Target, a DUF4833 domain-containing protein from Sediminibacterium: MPTTMDPQDTFPVPTNIKNQLFYLQRTTNTNTVIYALNINDKGVLDESNPVKVFWIRYPEGGMQKDLNFIQKAFAYGTLSKKNKDGSFTIQLVAYKKKPFTLKKSPLDNTYKLYTLINNKEAEIKRVFIKIDPGGSLFSPNIAYVEMKGKEAISSKPIMERFKP

Starting antibody Fv, with heavy (H:) and light (L:) chains each numbered sequentially: VH: QVQLVQSGAEVKKPGSSVKVSCKASGGSSSLDSLAFSWVRQAPGQGLEWMGGIYTAIDLVNYAQKFQGRVTITADESTSTAYMELSSLRSEDTAVYYCARQAAFINGFVWGQGTTVTVSS VL: DIQMTQSPSSVSTSVGDRVTITCRASQDIDDNLAWYQQKPGKAPKLLIYDADKLVSGVPSRFSGSGSGTDFTLTISTLQPEDFATYYCQQIDTPPYTFGGGTKVDIK

Predicted complex (target, then binder):
Amino acid sequence: MPTTMDPQDTFPVPTNIKNQLFYLQRTTNTNTVIYALNINDKGVLDESNPVKVFWIRYPEGGMQKDLNFIQKAFAYGTLSKKNKDGSFTIQLVAYKKKPFTLKKSPLDNTYKLYTLINNKEAEIKRVFIKIDPGGSLFSPNIAYVEMKGKEAISSKPIMERFKP
Amino acid sequence: QVQLVQSGAEVKKPGSSVKVSCKASGGSSSLDSLAFSWVRQAPGQGLEWMGGIYTAIDLVNYAQKFQGRVTITADESTSTAYMELSSLRSEDTAVYYCARQAAFINGFVWGQGTTVTVSS
Amino acid sequence: DIQMTQSPSSVSTSVGDRVTITCRASQDIDDNLAWYQQKPGKAPKLLIYDADKLVSGVPSRFSGSGSGTDFTLTISTLQPEDFATYYCQQIDTPPYTFGGGTKVDIK
């Protein structure tokens, strides 16, 4: 079973975000990056850009804001490629070697985003980046990345920390 | 500590080209992608953004003033960016800086600069 | 292109004085503004990012404020090492344009 969350998990948990797949937070502040399924009002997925990315600025009253260019291109944006089976390979621009798969859940037939957590296929729910003092402006001191989610079939909570 | 180290000073004739390199070294970055900008500063003048390259999305942006004369490239395997400016004129005499955007901070970290002198 | 209007272009001042530099963007750039210090013969040095966030190691006498279109850099008690040229830069949308600079000189 997953361990109890440590004190830095006093971060806000996004609620009422339409089509949310997962969110990303880091220790510097509570500004939160939302990754959401990019579907129109008729439920049709944008296959050229299936995941949309935006801020929830909790220090500023929780307002939604667009990412600026470099925030998308260098830090928080995604790349996508449609696979032959109709799923999509999704990569975070900042860490391409940990790919995700966007595909329909076997449980409810809705799109979910999957990756390996502790070598098990899991629906990703949260990415947390722990940044310690002692780094530099150009090279932050990343203590670990934490991925939390639910196992794809059992839906049991699962979590992994790794040093990137 | 990551450092940006640029190639050395150049003296060029009008009509020629110059290619400046910028190597990121000494960092502990686990990121494969690069985001570099090139900025110039003529003697006694301000800072002028020339263009940038963002390898994660295969994109190069150029300021309109330099479009057609500047070419920016990068080599991810060596963490090196290049800027080539063609059809040089005396008003291109400047210090040319590379700058890298920080991963989690919205700002530039700068190389030492490369002086390019264009004289007839 | 987003134009950045920086004022004053220069200021003649004394150690211990308060210095205020302003920068105006031609359109809303949210908090996507950086402030740099540049000394002769040296590369610019980042002081403030995201309009009001101080880079680690930069003295607390430096502060930034503003959002949207109007921004301010303040040096509360000028020190001898602060005589330099200061630039603002918008980092919202390429091209990443700079203000014209403010030269802070000894009186």

All structures and effects described here were computed, not measured.

The first variant carried H:Arg100→Ser, in CDR-H3, where the arginine grazed Phe138 of the target (whose residues take no prefix). Its predicted effect was strongly detrimental. No reliable pose emerged. So faint a contact hardly explained the loss, though the arginine may have supported the loop's shape.

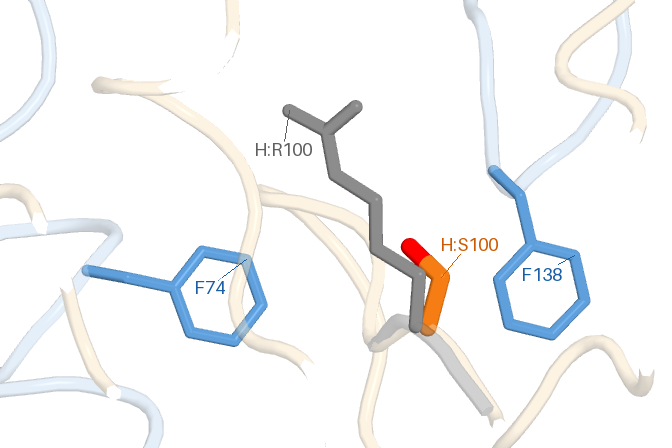
H:Arg100→Ser beside Phe74 and Phe138, with the old side chain gray, the new one orange and target residues blue. In every panel, a dashed line is a polar contact in that particular model; a bond that most other predictions lack is treated as absent in the text.

H:Ser29→Gly was paired with L:Tyr96→Lys. The CDR-H1 serine brushed Ser139, and the CDR-L3 tyrosine lay at the edge of Phe69 and Ile70. Together the mutations severely impaired predicted binding. The complex could not be modelled with confidence. A charge beside hydrophobic residues was a plausible cause, but so was a loop loosened by glycine.

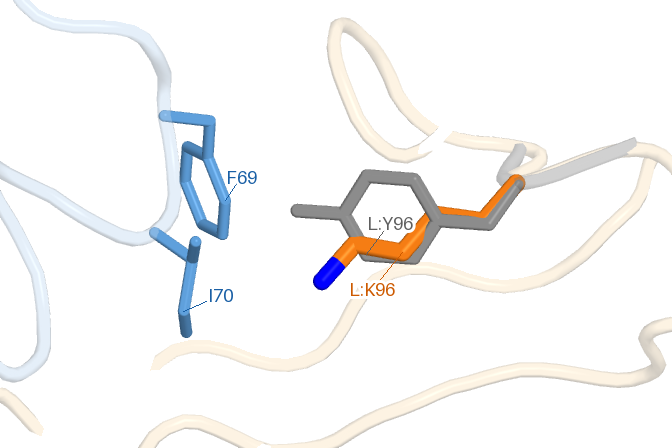
L:Tyr96→Lys near Phe69 and Ile70, laid onto the earlier design's pose.

Next came H:Ser33→Trp and H:Ile105→Met. The serine lightly touched Phe74 and Val93, while the isoleucine packed against Leu137. Predicted binding was much weaker than for the running best, still the starting design. No dependable pose was found. Tryptophan may have been too bulky, although the flexible methionine could also have contributed.

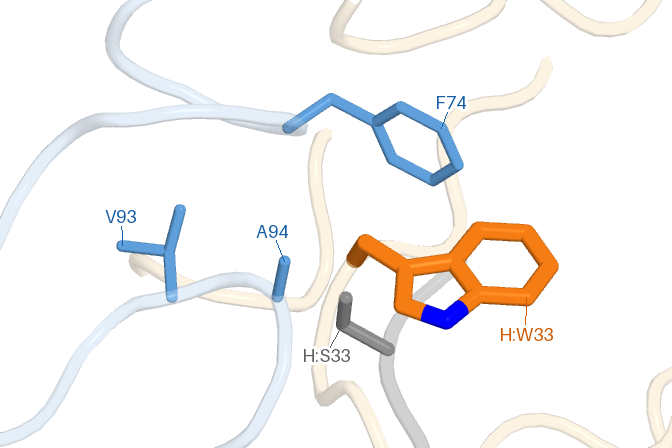
H:Ser33→Trp near Phe74, Val93 and Ala94, laid onto the earlier design's pose.

L:Asp31→Gln removed a CDR-L1 negative charge that sat close to the like-charged Glu60. With this mutation, binding was expected to weaken sharply. The variant had no trustworthy pose. Relieving repulsion would ordinarily help, so the contacts left this result unexplained.

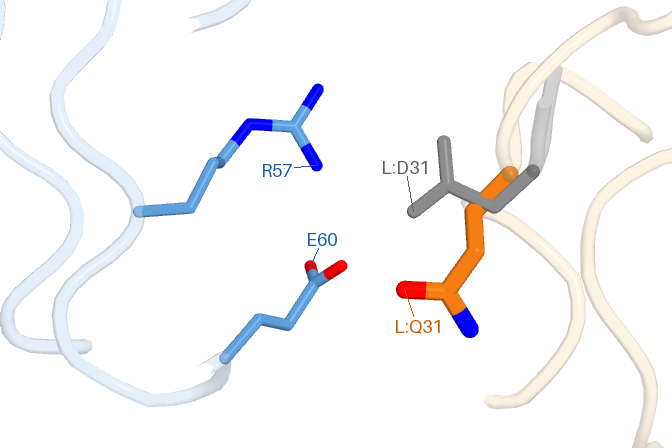
L:Asp31→Gln with Arg57 and Glu60.

H:Ala103→Arg lengthened a CDR-H3 side chain that rested against Phe74. The prediction was strongly beneficial, and this variant became the running best. Arginine packed against Phe74 and Ala75 and hydrogen-bonded to the Phe74 backbone. Its long aliphatic stem and polar tip probably suited a site offering both a hydrophobic surface and an available carbonyl. Elsewhere some packing was lost, but light-chain contacts with Leu137 and Phe138 appeared, and H:Ser30 bonded to the Pro164 backbone.

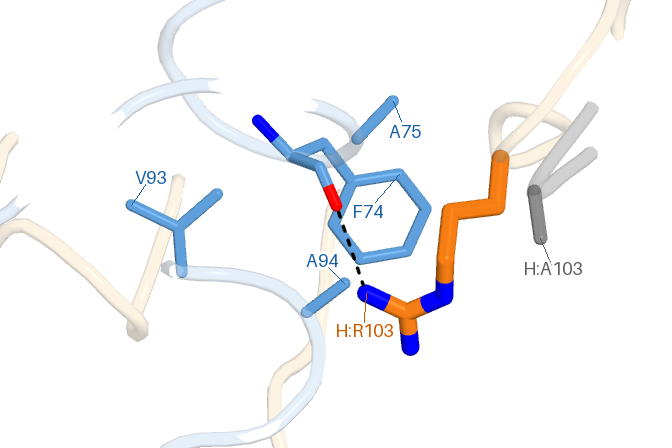
H:Ala103→Arg with Phe74, Ala75, Val93 and Ala94.

On that background, H:Ser33→Thr was combined with H:Phe108→Leu. The serine skimmed Phe74 and Val93, and the phenylalanine skimmed Phe138. The pair impaired modelled binding. Threonine gained a hydrogen bond to the Val93 backbone, but leucine made no lasting contact, and the H:Ala102 contact with Phe138 and H:Arg103 contact with Ala75 disappeared. Rearrangement of CDR-H3 may have outweighed the new bond.

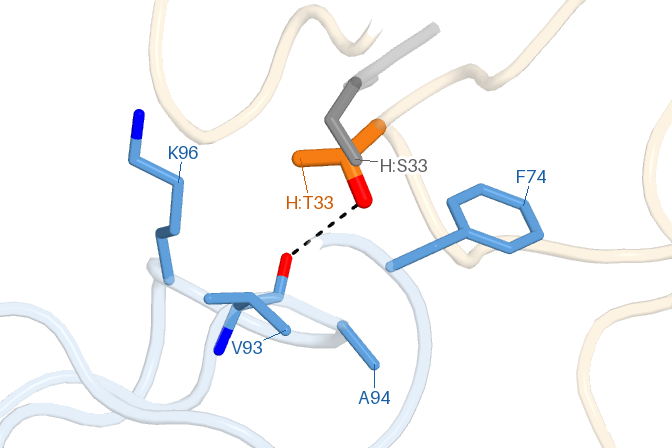
H:Ser33→Thr with Phe74, Val93, Ala94 and Lys96.

H:Ser30→Ile replaced the CDR-H1 serine that touched Pro164 and hydrogen-bonded to its backbone. Computed binding fell far below that of the running best. Isoleucine kept the packing but could not supply the bond. H:Arg103 also left Ala75, and L:Asp92 lost a backbone hydrogen bond with Phe69, suggesting that the larger, branched side chain disturbed the wider interface.

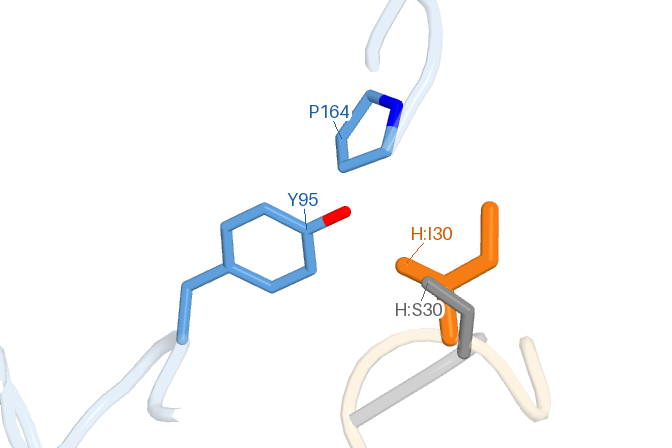
H:Ser30→Ile with Tyr95 and Pro164.

H:Ala102→Pro was introduced with L:Tyr96→Phe. The alanine packed against Phe138, while the tyrosine only brushed Phe69 and Ile70. Binding was predicted to improve, and both mutations joined H:Arg103 in the running best. Proline reached Leu137 as well as Phe138, and phenylalanine settled against Phe69 and Ile70. Proline may have stiffened CDR-H3, and removing the hydroxyl may have suited the hydrophobic patch, but their contributions were not separated. The H:Ser30 bond to Pro164 was lost, so it was apparently dispensable here.

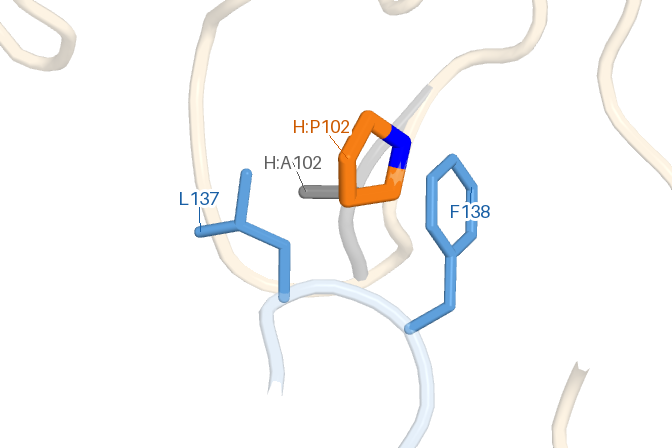
H:Ala102→Pro with Leu137 and Phe138.

H:Ala35→Arg and L:Pro94→Tyr enlarged residues that packed against Phe74 and Phe69, respectively. The computed verdict was strongly detrimental. No credible pose remained. Either large side chain might have crowded its aromatic partner, and losing proline might have altered the shape of CDR-L3.

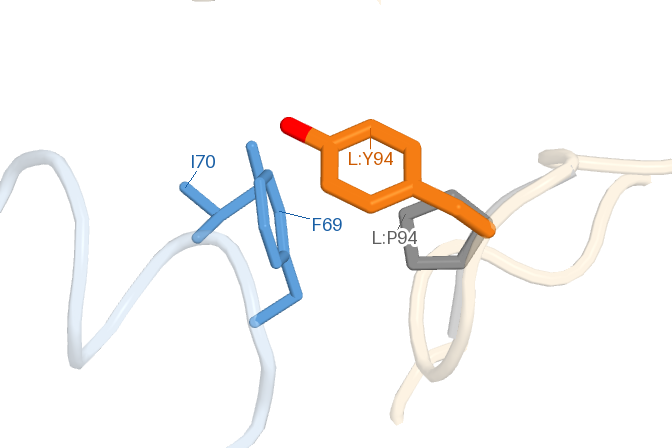
L:Pro94→Tyr near Phe69 and Ile70, laid onto the earlier design's pose.

H:Ser30→Pro came with H:Ile57→Val. The serine now only grazed Lys97, and the CDR-H2 isoleucine lay against Ala73 and Leu79. The mutations had little effect on predicted binding and were not retained. Proline made no consistent contact, while valine kept both of isoleucine's partners. Probably little was lost because the serine was already peripheral and the smaller hydrophobe still reached its patch.

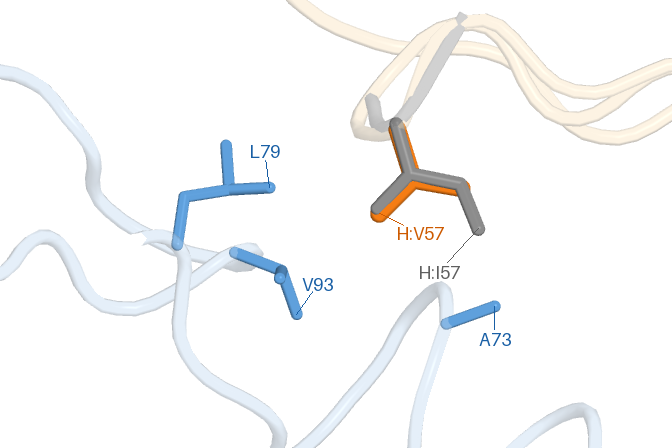
H:Ile57→Val with Ala73, Leu79 and Val93.

In H:Tyr54→Phe with L:Ile91→Val, the CDR-H2 tyrosine had packed against Phe69 and Ile70, and the CDR-L3 isoleucine had formed a backbone hydrogen bond with Asn68. Modelled binding was weaker than for the running best. Phenylalanine extended its packing to Ala73 and Phe74, but valine only brushed Asn68 and Ile70. H:Asn106 also lost its bond to Asn68, and L:Asp30 its salt bridge with Arg57. The added packing seemingly failed to offset these combined polar losses.

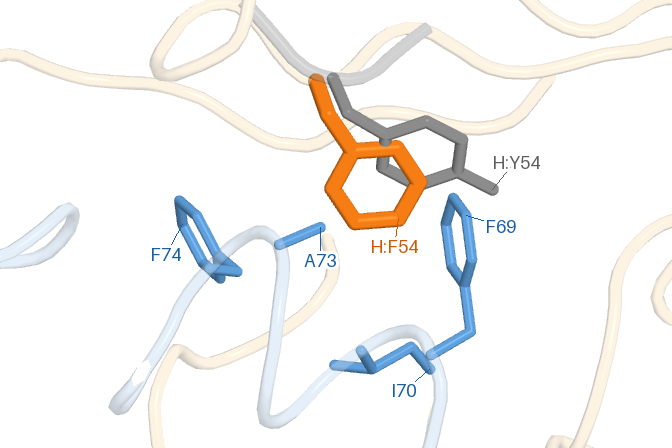
H:Tyr54→Phe with Phe69, Ile70, Ala73 and Phe74.

H:Leu34→Pro accompanied H:Phe104→Tyr. The leucine scarcely touched Phe74, whereas the phenylalanine nestled against Ala75, Tyr76 and Pro140. Binding was expected to weaken greatly. Proline remained marginal to Phe74, and tyrosine kept Ala75 and Tyr76 but lost Pro140. The hydroxyl may have fitted this largely hydrophobic site poorly, or proline may have distorted the end of CDR-H1.

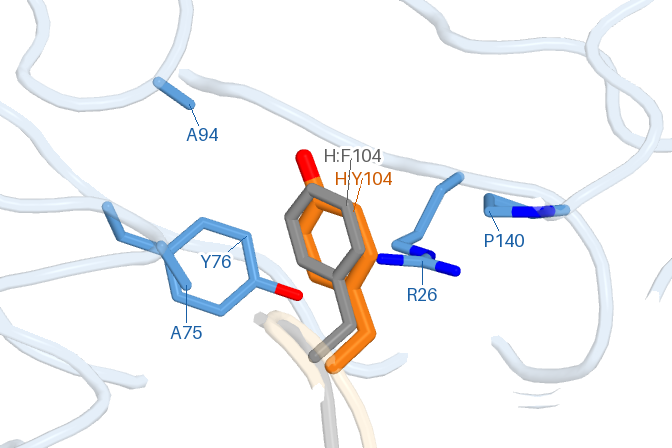
H:Phe104→Tyr with Arg26, Ala75, Tyr76, Ala94 and Pro140.

H:Asn61→Ser was joined by H:Asn106→Asp. The former asparagine brushed Phe69, and the latter hydrogen-bonded to Asn68. The predicted effect was detrimental. Serine lost steady contact, and aspartate turned to bond with Gln71. Unlike asparagine, aspartate has no side-chain hydrogen-bond donor, which may explain the switch. H:Phe104 also left Ala75, and the salt bridge between L:Asp30 and Arg57 broke.

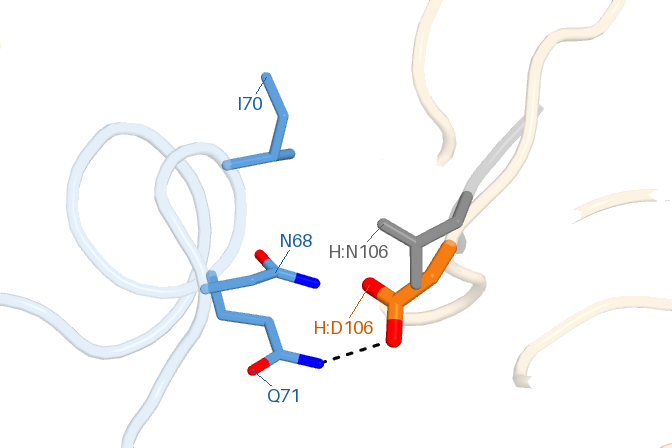
H:Asn106→Asp with Asn68, Ile70 and Gln71.

L:Tyr49→Leu and L:Ile91→Tyr altered a framework tyrosine lying against Leu137 and the isoleucine with the backbone bond to Asn68. Predicted binding stayed about the same, and the running best stood. Leucine made no stable contact, the new tyrosine only grazed Asn68, and the Arg57 salt bridge was again lost. New contacts of H:Ser30 with Pro164, H:Leu31 with Ile142 and H:Ile57 with Val93 may have compensated.

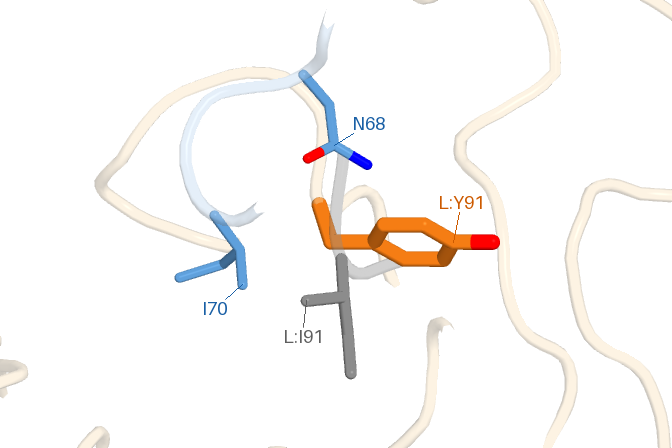
L:Ile91→Tyr with Asn68 and Ile70.

The best design overall carried H:Ala102→Pro, H:Ala103→Arg and L:Tyr96→Phe. It had a confidently modelled interface and was predicted to bind far better than the starting antibody.

Final sequence: VH: QVQLVQSGAEVKKPGSSVKVSCKASGGSSSLDSLAFSWVRQAPGQGLEWMGGIYTAIDLVNYAQKFQGRVTITADESTSTAYMELSSLRSEDTAVYYCARQPRFINGFVWGQGTTVTVSS VL: DIQMTQSPSSVSTSVGDRVTITCRASQDIDDNLAWYQQKPGKAPKLLIYDADKLVSGVPSRFSGSGSGTDFTLTISTLQPEDFATYYCQQIDTPPFTFGGGTKVDIK

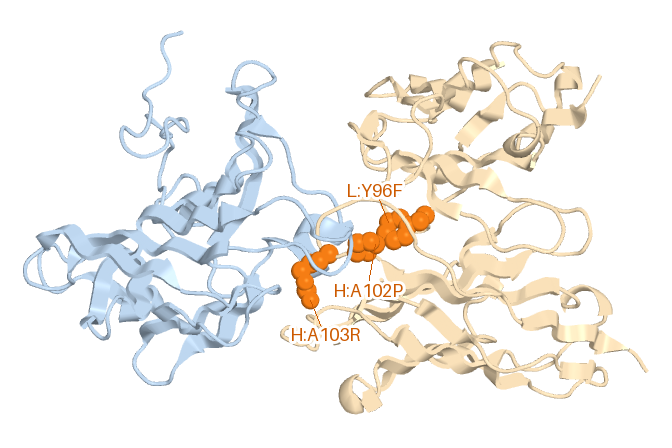
The final complex, with the target pale blue, the binder pale orange and side chains that differ from the start as orange spheres.

The predictions favored hydrophobic packing over the target's Phe69–Tyr76 helix and Leu137–Pro140 loop, secured by hydrogen bonds. Arginine at H:103, which both packed against Phe74 and bonded to its backbone, gave the only gain traceable to one mutation. Around it, the preferred arrangement placed aromatic rings at H:54 and L:96 against Phe69 and Ile70, proline at H:102 against Leu137 and Phe138, and phenylalanine at H:104 against Ala75, Tyr76 and Pro140. H:57 accepted isoleucine or valine. The favored polar contacts included the H:Asn106 amide with Asn68 and the L:Asp30 carboxylate with Arg57 and Lys65.

The predictions argued against serine at H:100, glutamine at L:31 and isoleucine at H:30. Less certainly, because these mutations came in pairs, they disfavored bulk at H:33, H:35 and L:94, charge at L:96 and H:106, and either proline at H:34 or a hydroxyl at H:104.